The starting design is a 94-residue minibinder that lays its first and third helices against a mostly helical patch of its target, a ribosomal protein eL8/eL30/eS12/Gadd45 domain-containing protein from a Bacillota bacterium. All structures and binding effects here are computed, not measured.

Target sequence: MTKVFSLLGFAQRAGKLVSGEDGVQGALRKKNAYCLIIAEDSSENTLKKFMFLAEKYRVPVYIYGTKVQLGQAIGKSRRALVLIQDPGFAQAIQKILADDNVSSRRIIRSDANEEN

Starting binder: SISEEMLREVIRAAAPLLLPLLDVAENNPSLAAKFFDGGNPSGFNDLMESVVRDVLREWVEKNGSSGKLSEAEKEELAREVKRRMEQEFARRLQ

Backbone model:
């Protein structure tokens, strides 16, 4: 559990993470957008908006942690949104979330043809 | 002095190597209390950055400030970071 938050802190210190609504909205369209994490206590409007944007730009989405936990992990105040901008960090986080099935939520992209 | 780019690159290279140490810290209540205040990893991450800066400072003193680290150099420095982090853990367990 704490490994995900540590990796978020590493990604922030490596300059491979952007957070906050305006920053993430702008970054989702970039080629280096690899993994979006949305806090479990995000508002319905925030969740809907960013699930739509992540699907549009083909960025995997996970619901994980609270706004307080995500903010603390990266040395910031509460954060509903964290976008990983590095494939290595993203793969490491995704592996941990997949191995810890009970405490993770993955939102699969709605394009069923890509999953077939 | 060391550059922020070098720091970022070595942190990126070291991070996967440090996952087993995170497991050790999580499974040891004394270490967990020091590194993870209510799930906040700042203690561990601050130590890691401090170690990376020390490793880089020593490397630059020996090899000079070149603009860019090779992949082999990043791997070498990441392994030294891991080794020093392991030493710090051993010291704090005593």
């Amino acid at each position: 559990m704490t490994k995900v938050f540590s990796l978020l802190g590493f990604a922030q210190r490596a300059g491979k993470l952007v957070s906050g609504e305006d920053g993430v909205q702008g970054a989702l369209r970039k080629k280096n957008a690899y993994c979006l994490i949305i806090a479990e206590d995000s508002s319905e409007n925030t969740l809907k908006k960013f699930m739509f944007l992540a699907e549009k730009y083909r960025v995997p989405v996970y619901i994980y942690g609270t706004k307080v936990q995500l903010g603390q992990a990266i040395g910031k105040s509460r954060r509903a949104l964290v976008l990983i901008q590095d494939p290595g960090f993203a793969q490491a986080i995704q592996k941990i979330l997949a191995d810890d099935n009970v405490s993770s939520r993955r939102i699969i992209r709605s394009d069923a043809n890509e999953e077939n | 002095s060391i550059s922020e780019e070098m720091l970022r690159e070595v942190i990126r290279a070291a991070a996967p190597l440090l996952l087993p140490l995170l497991d050790v810290a999580e499974n040891n209540p004394s270490l967990a209390a020091k590194f993870f205040d209510g799930g906040n990893p700042s203690g561990f991450n601050d130590l890691m950055e401090s170690v990376v800066r020390d490793v880089l400072r020593e490397w630059v003193e020996k090899n000079g400030s070149s603009g860019k680290l090779s992949e082999a150099e990043k791997e070498e420095l990441a392994r030294e970071v891991k080794r020093r982090m392991e030493q710090e853990f051993a010291r704090r367990l005593q």

The binder's A15, L18, F44, N45 and M48 gather around the target's F10. Salt bridges flank this largely nonpolar center, linking binder R12 to target D86, binder D23 to target K3, and binder D46 and E49 to target R13. Each variant is built on the best design so far, called the reference, and compared with it.

## Variant 1: along the first helix

What do I2V, R8K and L19V do together?

Prediction: The variant is predicted to bind better. K8 keeps arginine's contact with target A14 and adds target G15. V19 only grazes the target's L7, where leucine packed, and loop position 2 has no lasting contact either way. No single edit can take the credit, and all three enter the reference.

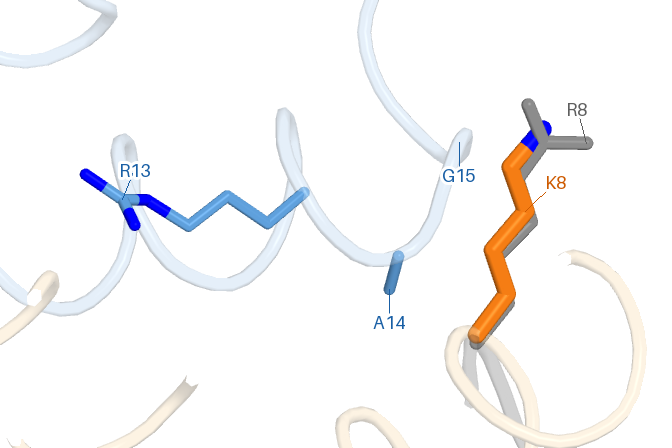
R8K near target R13, A14 and G15, with the old side chain gray, the new one orange and target residues blue. In every panel, a dashed line is a polar contact in that particular model; the text follows the consensus of the predictions, so the two can differ.

## Variant 2: positions 8 and 12

How does K8R fare alongside R12M?

Prediction: This pair is computed to be unfavorable. R8 gives up target G15. M12 still lies against the target's D86 and F89 and reaches its A14 and K16, but an uncharged methionine cannot keep the salt bridge to D86, a plausible cost. The reference stands.

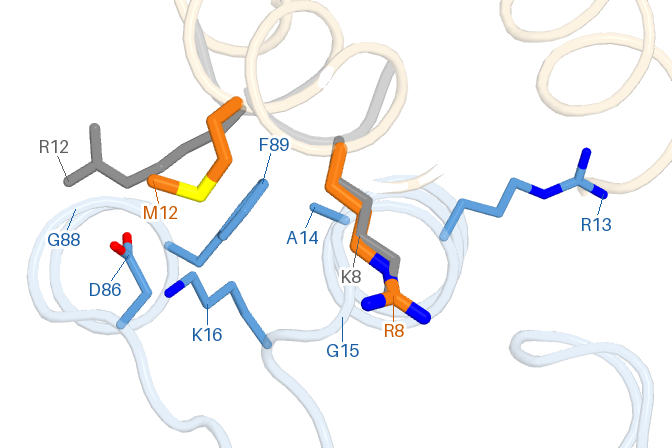
R12M and K8R beside target A14, G15, K16, D86 and F89.

## Variant 3: one edit on each helix

What follows from P16L and M48V?

Prediction: The result is expected to be a stronger binder. Proline had no stable target contact, whereas L16 rests on the target's G88 and F89, and leucine generally suits a helix better. V48 stays against target F10. Elsewhere, binder N45 gains hydrogen bonding to target S6, while binder I11 and L18 lose touch with F10. The new packing and bonding may outweigh that loss. Both edits are carried forward.

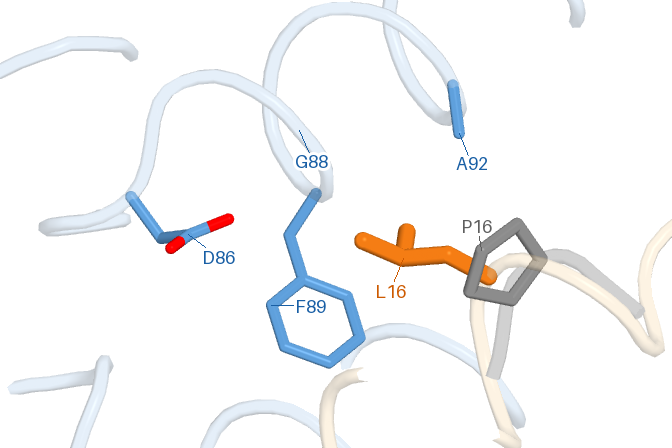
P16L with target D86, G88, F89 and A92.

## Variant 4: both helices and a loop

What happens with I11P, F36N and E49L?

Prediction: This design is predicted to bind far worse, and it cannot be placed reliably on the target. In the reference, I11 and E49 both engage target R13, and F36 touches target T2. Proline may distort the first helix, and leucine cannot form a salt bridge, but these are inferences. None of the edits is kept.

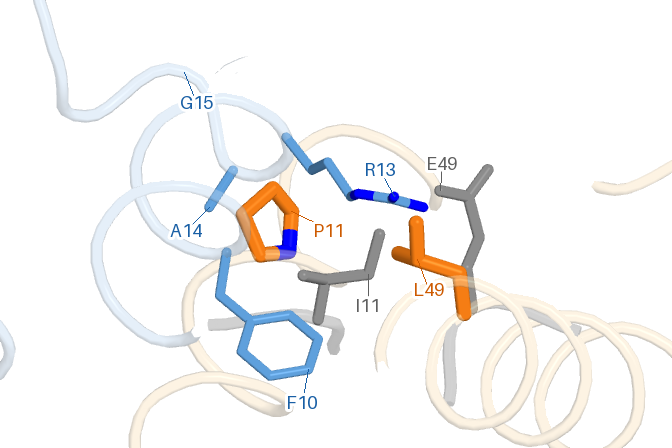
I11P and E49L laid onto the earlier design's pose, near target F10, R13 and A14.

## Variant 5: leucine and tyrosine

Where do K8L and R12Y leave the design?

Prediction: It is expected to be a weaker binder. Position 8 shifts from the target's A14 to its R13. Y12 hydrogen bonds to target D86 in place of arginine's salt bridge, and binder D46 loses its own bridge to R13. Binder E4 picks one up there, apparently without making up the difference. The reference is unchanged.

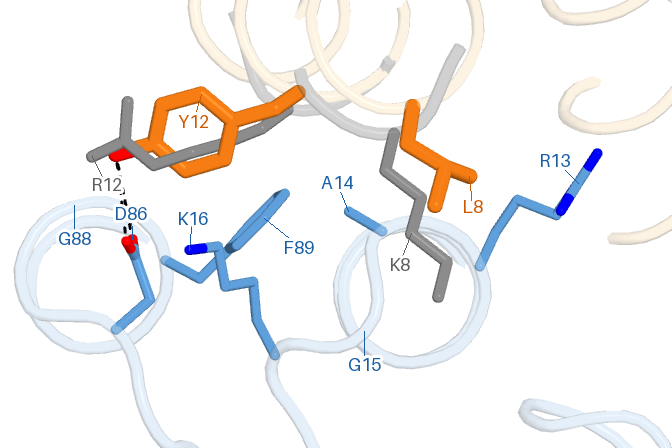
R12Y and K8L among target R13, A14, K16, D86 and F89.

## Variant 6: methionine and glutamine

What is the effect of A15M with P41Q?

Prediction: The edits are computed to be strongly unfavorable and are dropped. M15 meets the target's F10 and F89, as alanine did. Q41 hydrogen bonds to the backbone of target F5 but loses proline's contact with target A73, and binder N45 loses a bond to target S6. Crowding at 15 or a less rigid third helix could contribute.

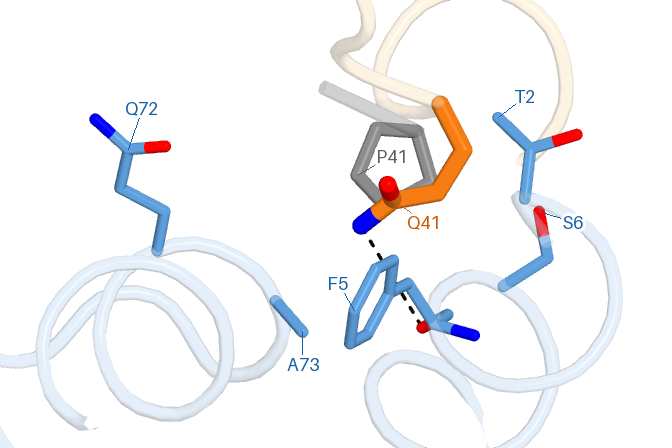
P41Q next to target F5, S6, Q72 and A73.

## Variant 7: smaller side chains

How does the binder respond to K8G and V48A?

Prediction: It is predicted to bind worse. With no side chain, G8 scarcely reaches target A14, where lysine packed, and glycine tends to loosen a helix. A48 still touches target F10 but offers less nonpolar surface than valine. Either could matter, and neither is retained.

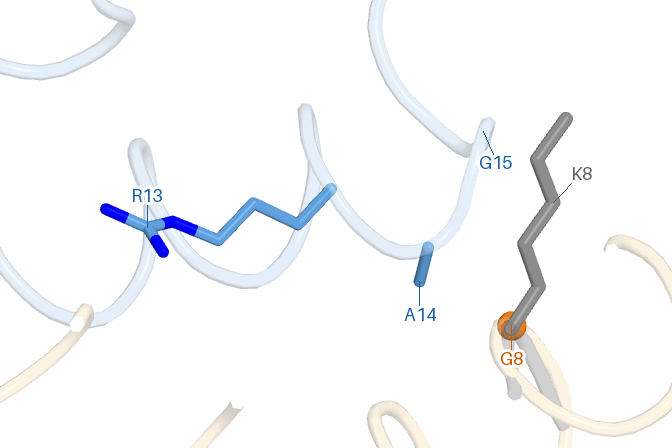
K8G opposite target R13, A14 and G15.

## Variant 8: neighbors on the third helix

What comes of N45S and D46I?

Prediction: The combination is computed to be unfavorable. S45 hydrogen bonds to target R13 instead of target S6, and binder P41 also loses contact with S6. I46 leans on R13 where aspartate made a salt bridge. The original polar pairings seem to suit this surface better, and they stay.

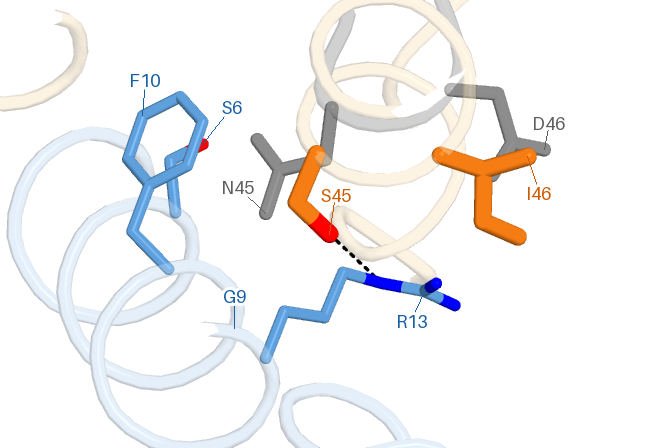
N45S and D46I with target S6, G9, F10 and R13.

## Variant 9: aromatic rings at the center

What if A15W, N45Y and V48Y arrive together?

Prediction: The variant is expected to be a much weaker binder. All the new rings touch target F10, and W15 extends to the target's L7 and A92. However, binder L16 comes off the target's G88 and F89, and Y45 bonds only to the backbone of target S6. The added bulk appears to displace existing contacts. The reference holds.

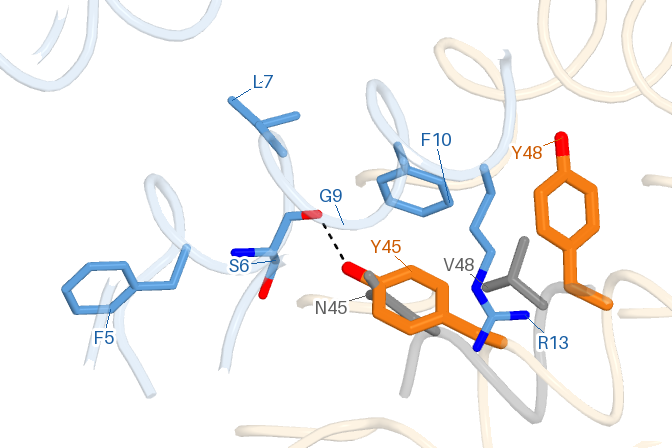
N45Y and V48Y around target S6, G9, F10 and R13.

## Variant 10: glutamate and isoleucine

How do A15E and L16I change things?

Prediction: This variant is predicted to bind much worse and is set aside. No dependable bound arrangement emerges, so the new contacts are unknown. In the reference, A15 sits against the target's F10 and F89, where burying a charge would probably be costly. Isoleucine's share in the result is unclear.

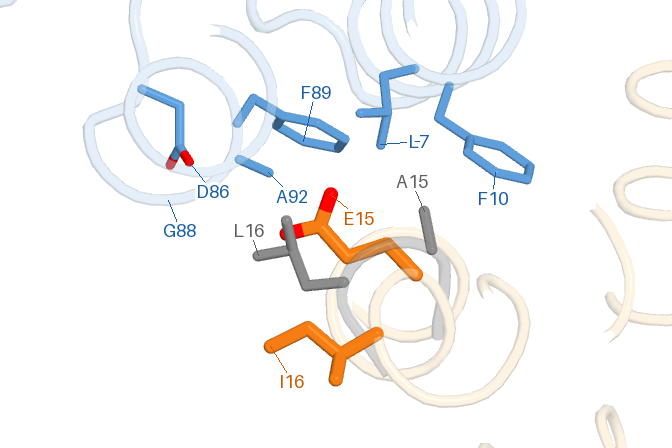
A15E and L16I near target L7, F10, G88 and F89.

## Variant 11: across the interface

What do I11E, D23Y and N45H bring?

Prediction: The set is computed to be highly unfavorable, and the binder's placement becomes uncertain. The edits replace I11's nonpolar contact with target R13, the acid that pairs with target K3, and the asparagine bonded to target S6. Their effects cannot be separated, and none is adopted.

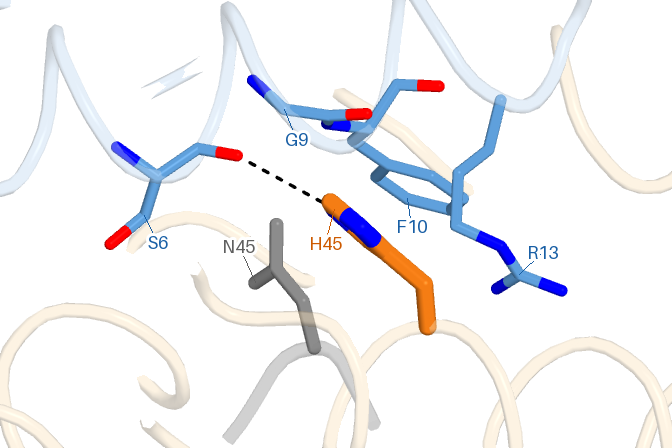
N45H with target S6, G9, F10 and R13.

## Variant 12: tryptophan and valine

How does A15W perform with D23V?

Prediction: A far weaker binder is expected. W15 spreads over the target's L7, F10, G88, F89 and A92, while binder L16 again loses its hold on G88 and F89. V23 hardly meets target K3, and the salt bridge there is gone. Positions 15 and 16 seem to compete for space. Both edits are discarded.

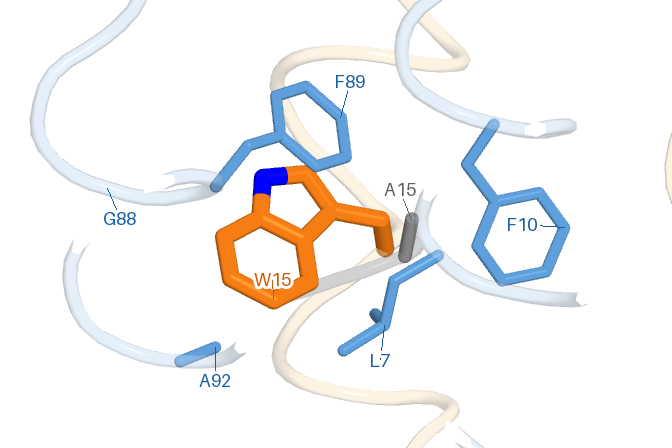
A15W amid target L7, F10, G88, F89 and A92.

## Variant 13: polar exchanges

What about R12Q and N45H?

Prediction: The design is predicted to bind worse. Q12 offers target D86 a hydrogen bond but no opposite charge. H45 adds contact with the target's G9 and R13 and keeps the bond to its S6 backbone, yet loses the one to the S6 side chain. Wider contact may not repay these specific pairings. The reference remains.

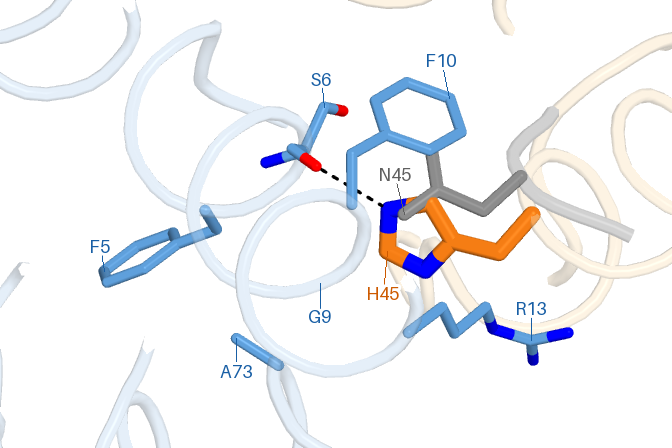
N45H beside target F5, S6, G9, F10 and R13.

## Variant 14: a pair of valines

What difference do L22V and F36V make?

Prediction: Binding is predicted to be about the same. V22 keeps the target's K3 and trades its S6 and L7 for T2, while V36 touches target T2 as phenylalanine did. Binder V19 and P41 gain packing nearby, suggesting that this edge can adjust to smaller side chains. The reference keeps L22 and F36.

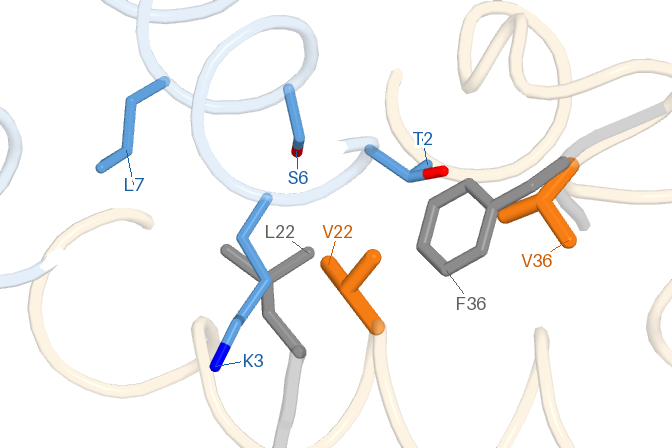
L22V and F36V by target T2, K3, S6 and L7.

## Variant 15: adjacent rings

What results from A15W with L16H?

Prediction: These edits are computed to be very unfavorable and are not kept. W15 covers the target's G88 and F89, while H16 finds no lasting contact. Binder R12 loses its packing against the target's D86 and F89 and ends up near target K16, where like charges may repel.

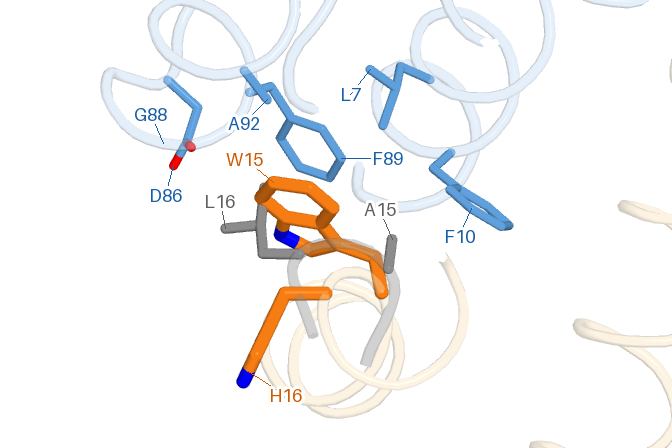
A15W and L16H facing target F10, D86, G88 and F89.

## Variant 16: aspartate and phenylalanine

How do I11D and L16F turn out?

Prediction: The variant is predicted to bind far worse. D11 gains a salt bridge to target R13, and F16 keeps leucine's target partners, G88 and F89. However, binder R12 loses packing with target D86, and binder N45 no longer hydrogen bonds to target S6. The contacts do not fully explain so large a drop; aspartate's poor fit in helices may contribute. Neither edit stays.

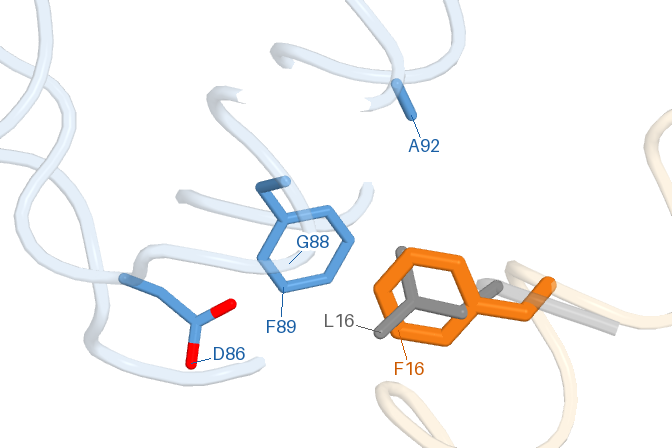
L16F against target D86, G88, F89 and A92.

## Variant 17: arginine, tyrosine and serine

What is the outcome of I11R, L22Y and P41S?

Prediction: This is expected to be a much weaker binder, with no trustworthy model of the complex. R11 would put a positive charge near target R13, Y22 would add bulk by the target's K3, S6 and L7, and S41 would lack proline's ring against the target's F5 and A73. Any of these could hurt, and the reference is retained.

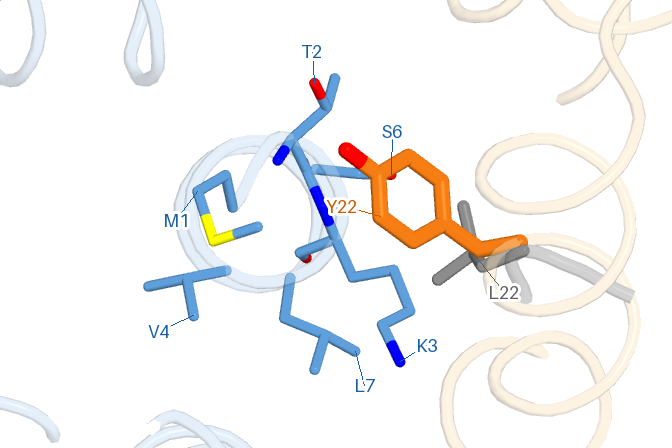
L22Y laid onto the earlier design's pose, near target T2, K3, S6 and L7.

## The best design

Variant 3 is the overall best. It carries I2V, R8K, P16L, L19V and M48V, and is predicted to bind far better than the starting design.

Final sequence: SVSEEMLKEVIRAAALLLVPLLDVAENNPSLAAKFFDGGNPSGFNDLVESVVRDVLREWVEKNGSSGKLSEAEKEELAREVKRRMEQEFARRLQ

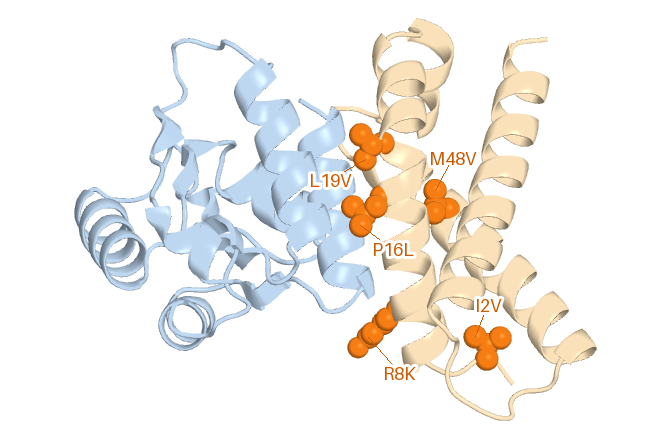
The final complex, with the target pale blue, the binder pale orange and side chains that differ from the start as orange spheres.

## What this target wants

The predictions favor a close nonpolar fit over the target's F10 and F89: a small alanine at binder position 15, leucine at 16, and F44 and V48 against F10. Around this center, they favor binder N45 hydrogen bonding to target S6, binder P41 against the target's F5 and A73, and binder K8 and I11 along the target's A14 and R13. Opposite charges complete the interface, with binder R12 facing target D86, binder D23 facing target K3, and binder D46 and E49 facing target R13. Binder positions 22 and 36 tolerate valine.

Because the edits come in groups, the warnings are patterns, not isolated effects. Every variant that enlarges the binder's A15 or replaces its I11 or P41 is predicted to bind far worse. Those that replace N45 or remove a salt-bridging charge are also computed to be unfavorable. The predictions favor preserving these pairings over adding bulk simply to touch more of the target.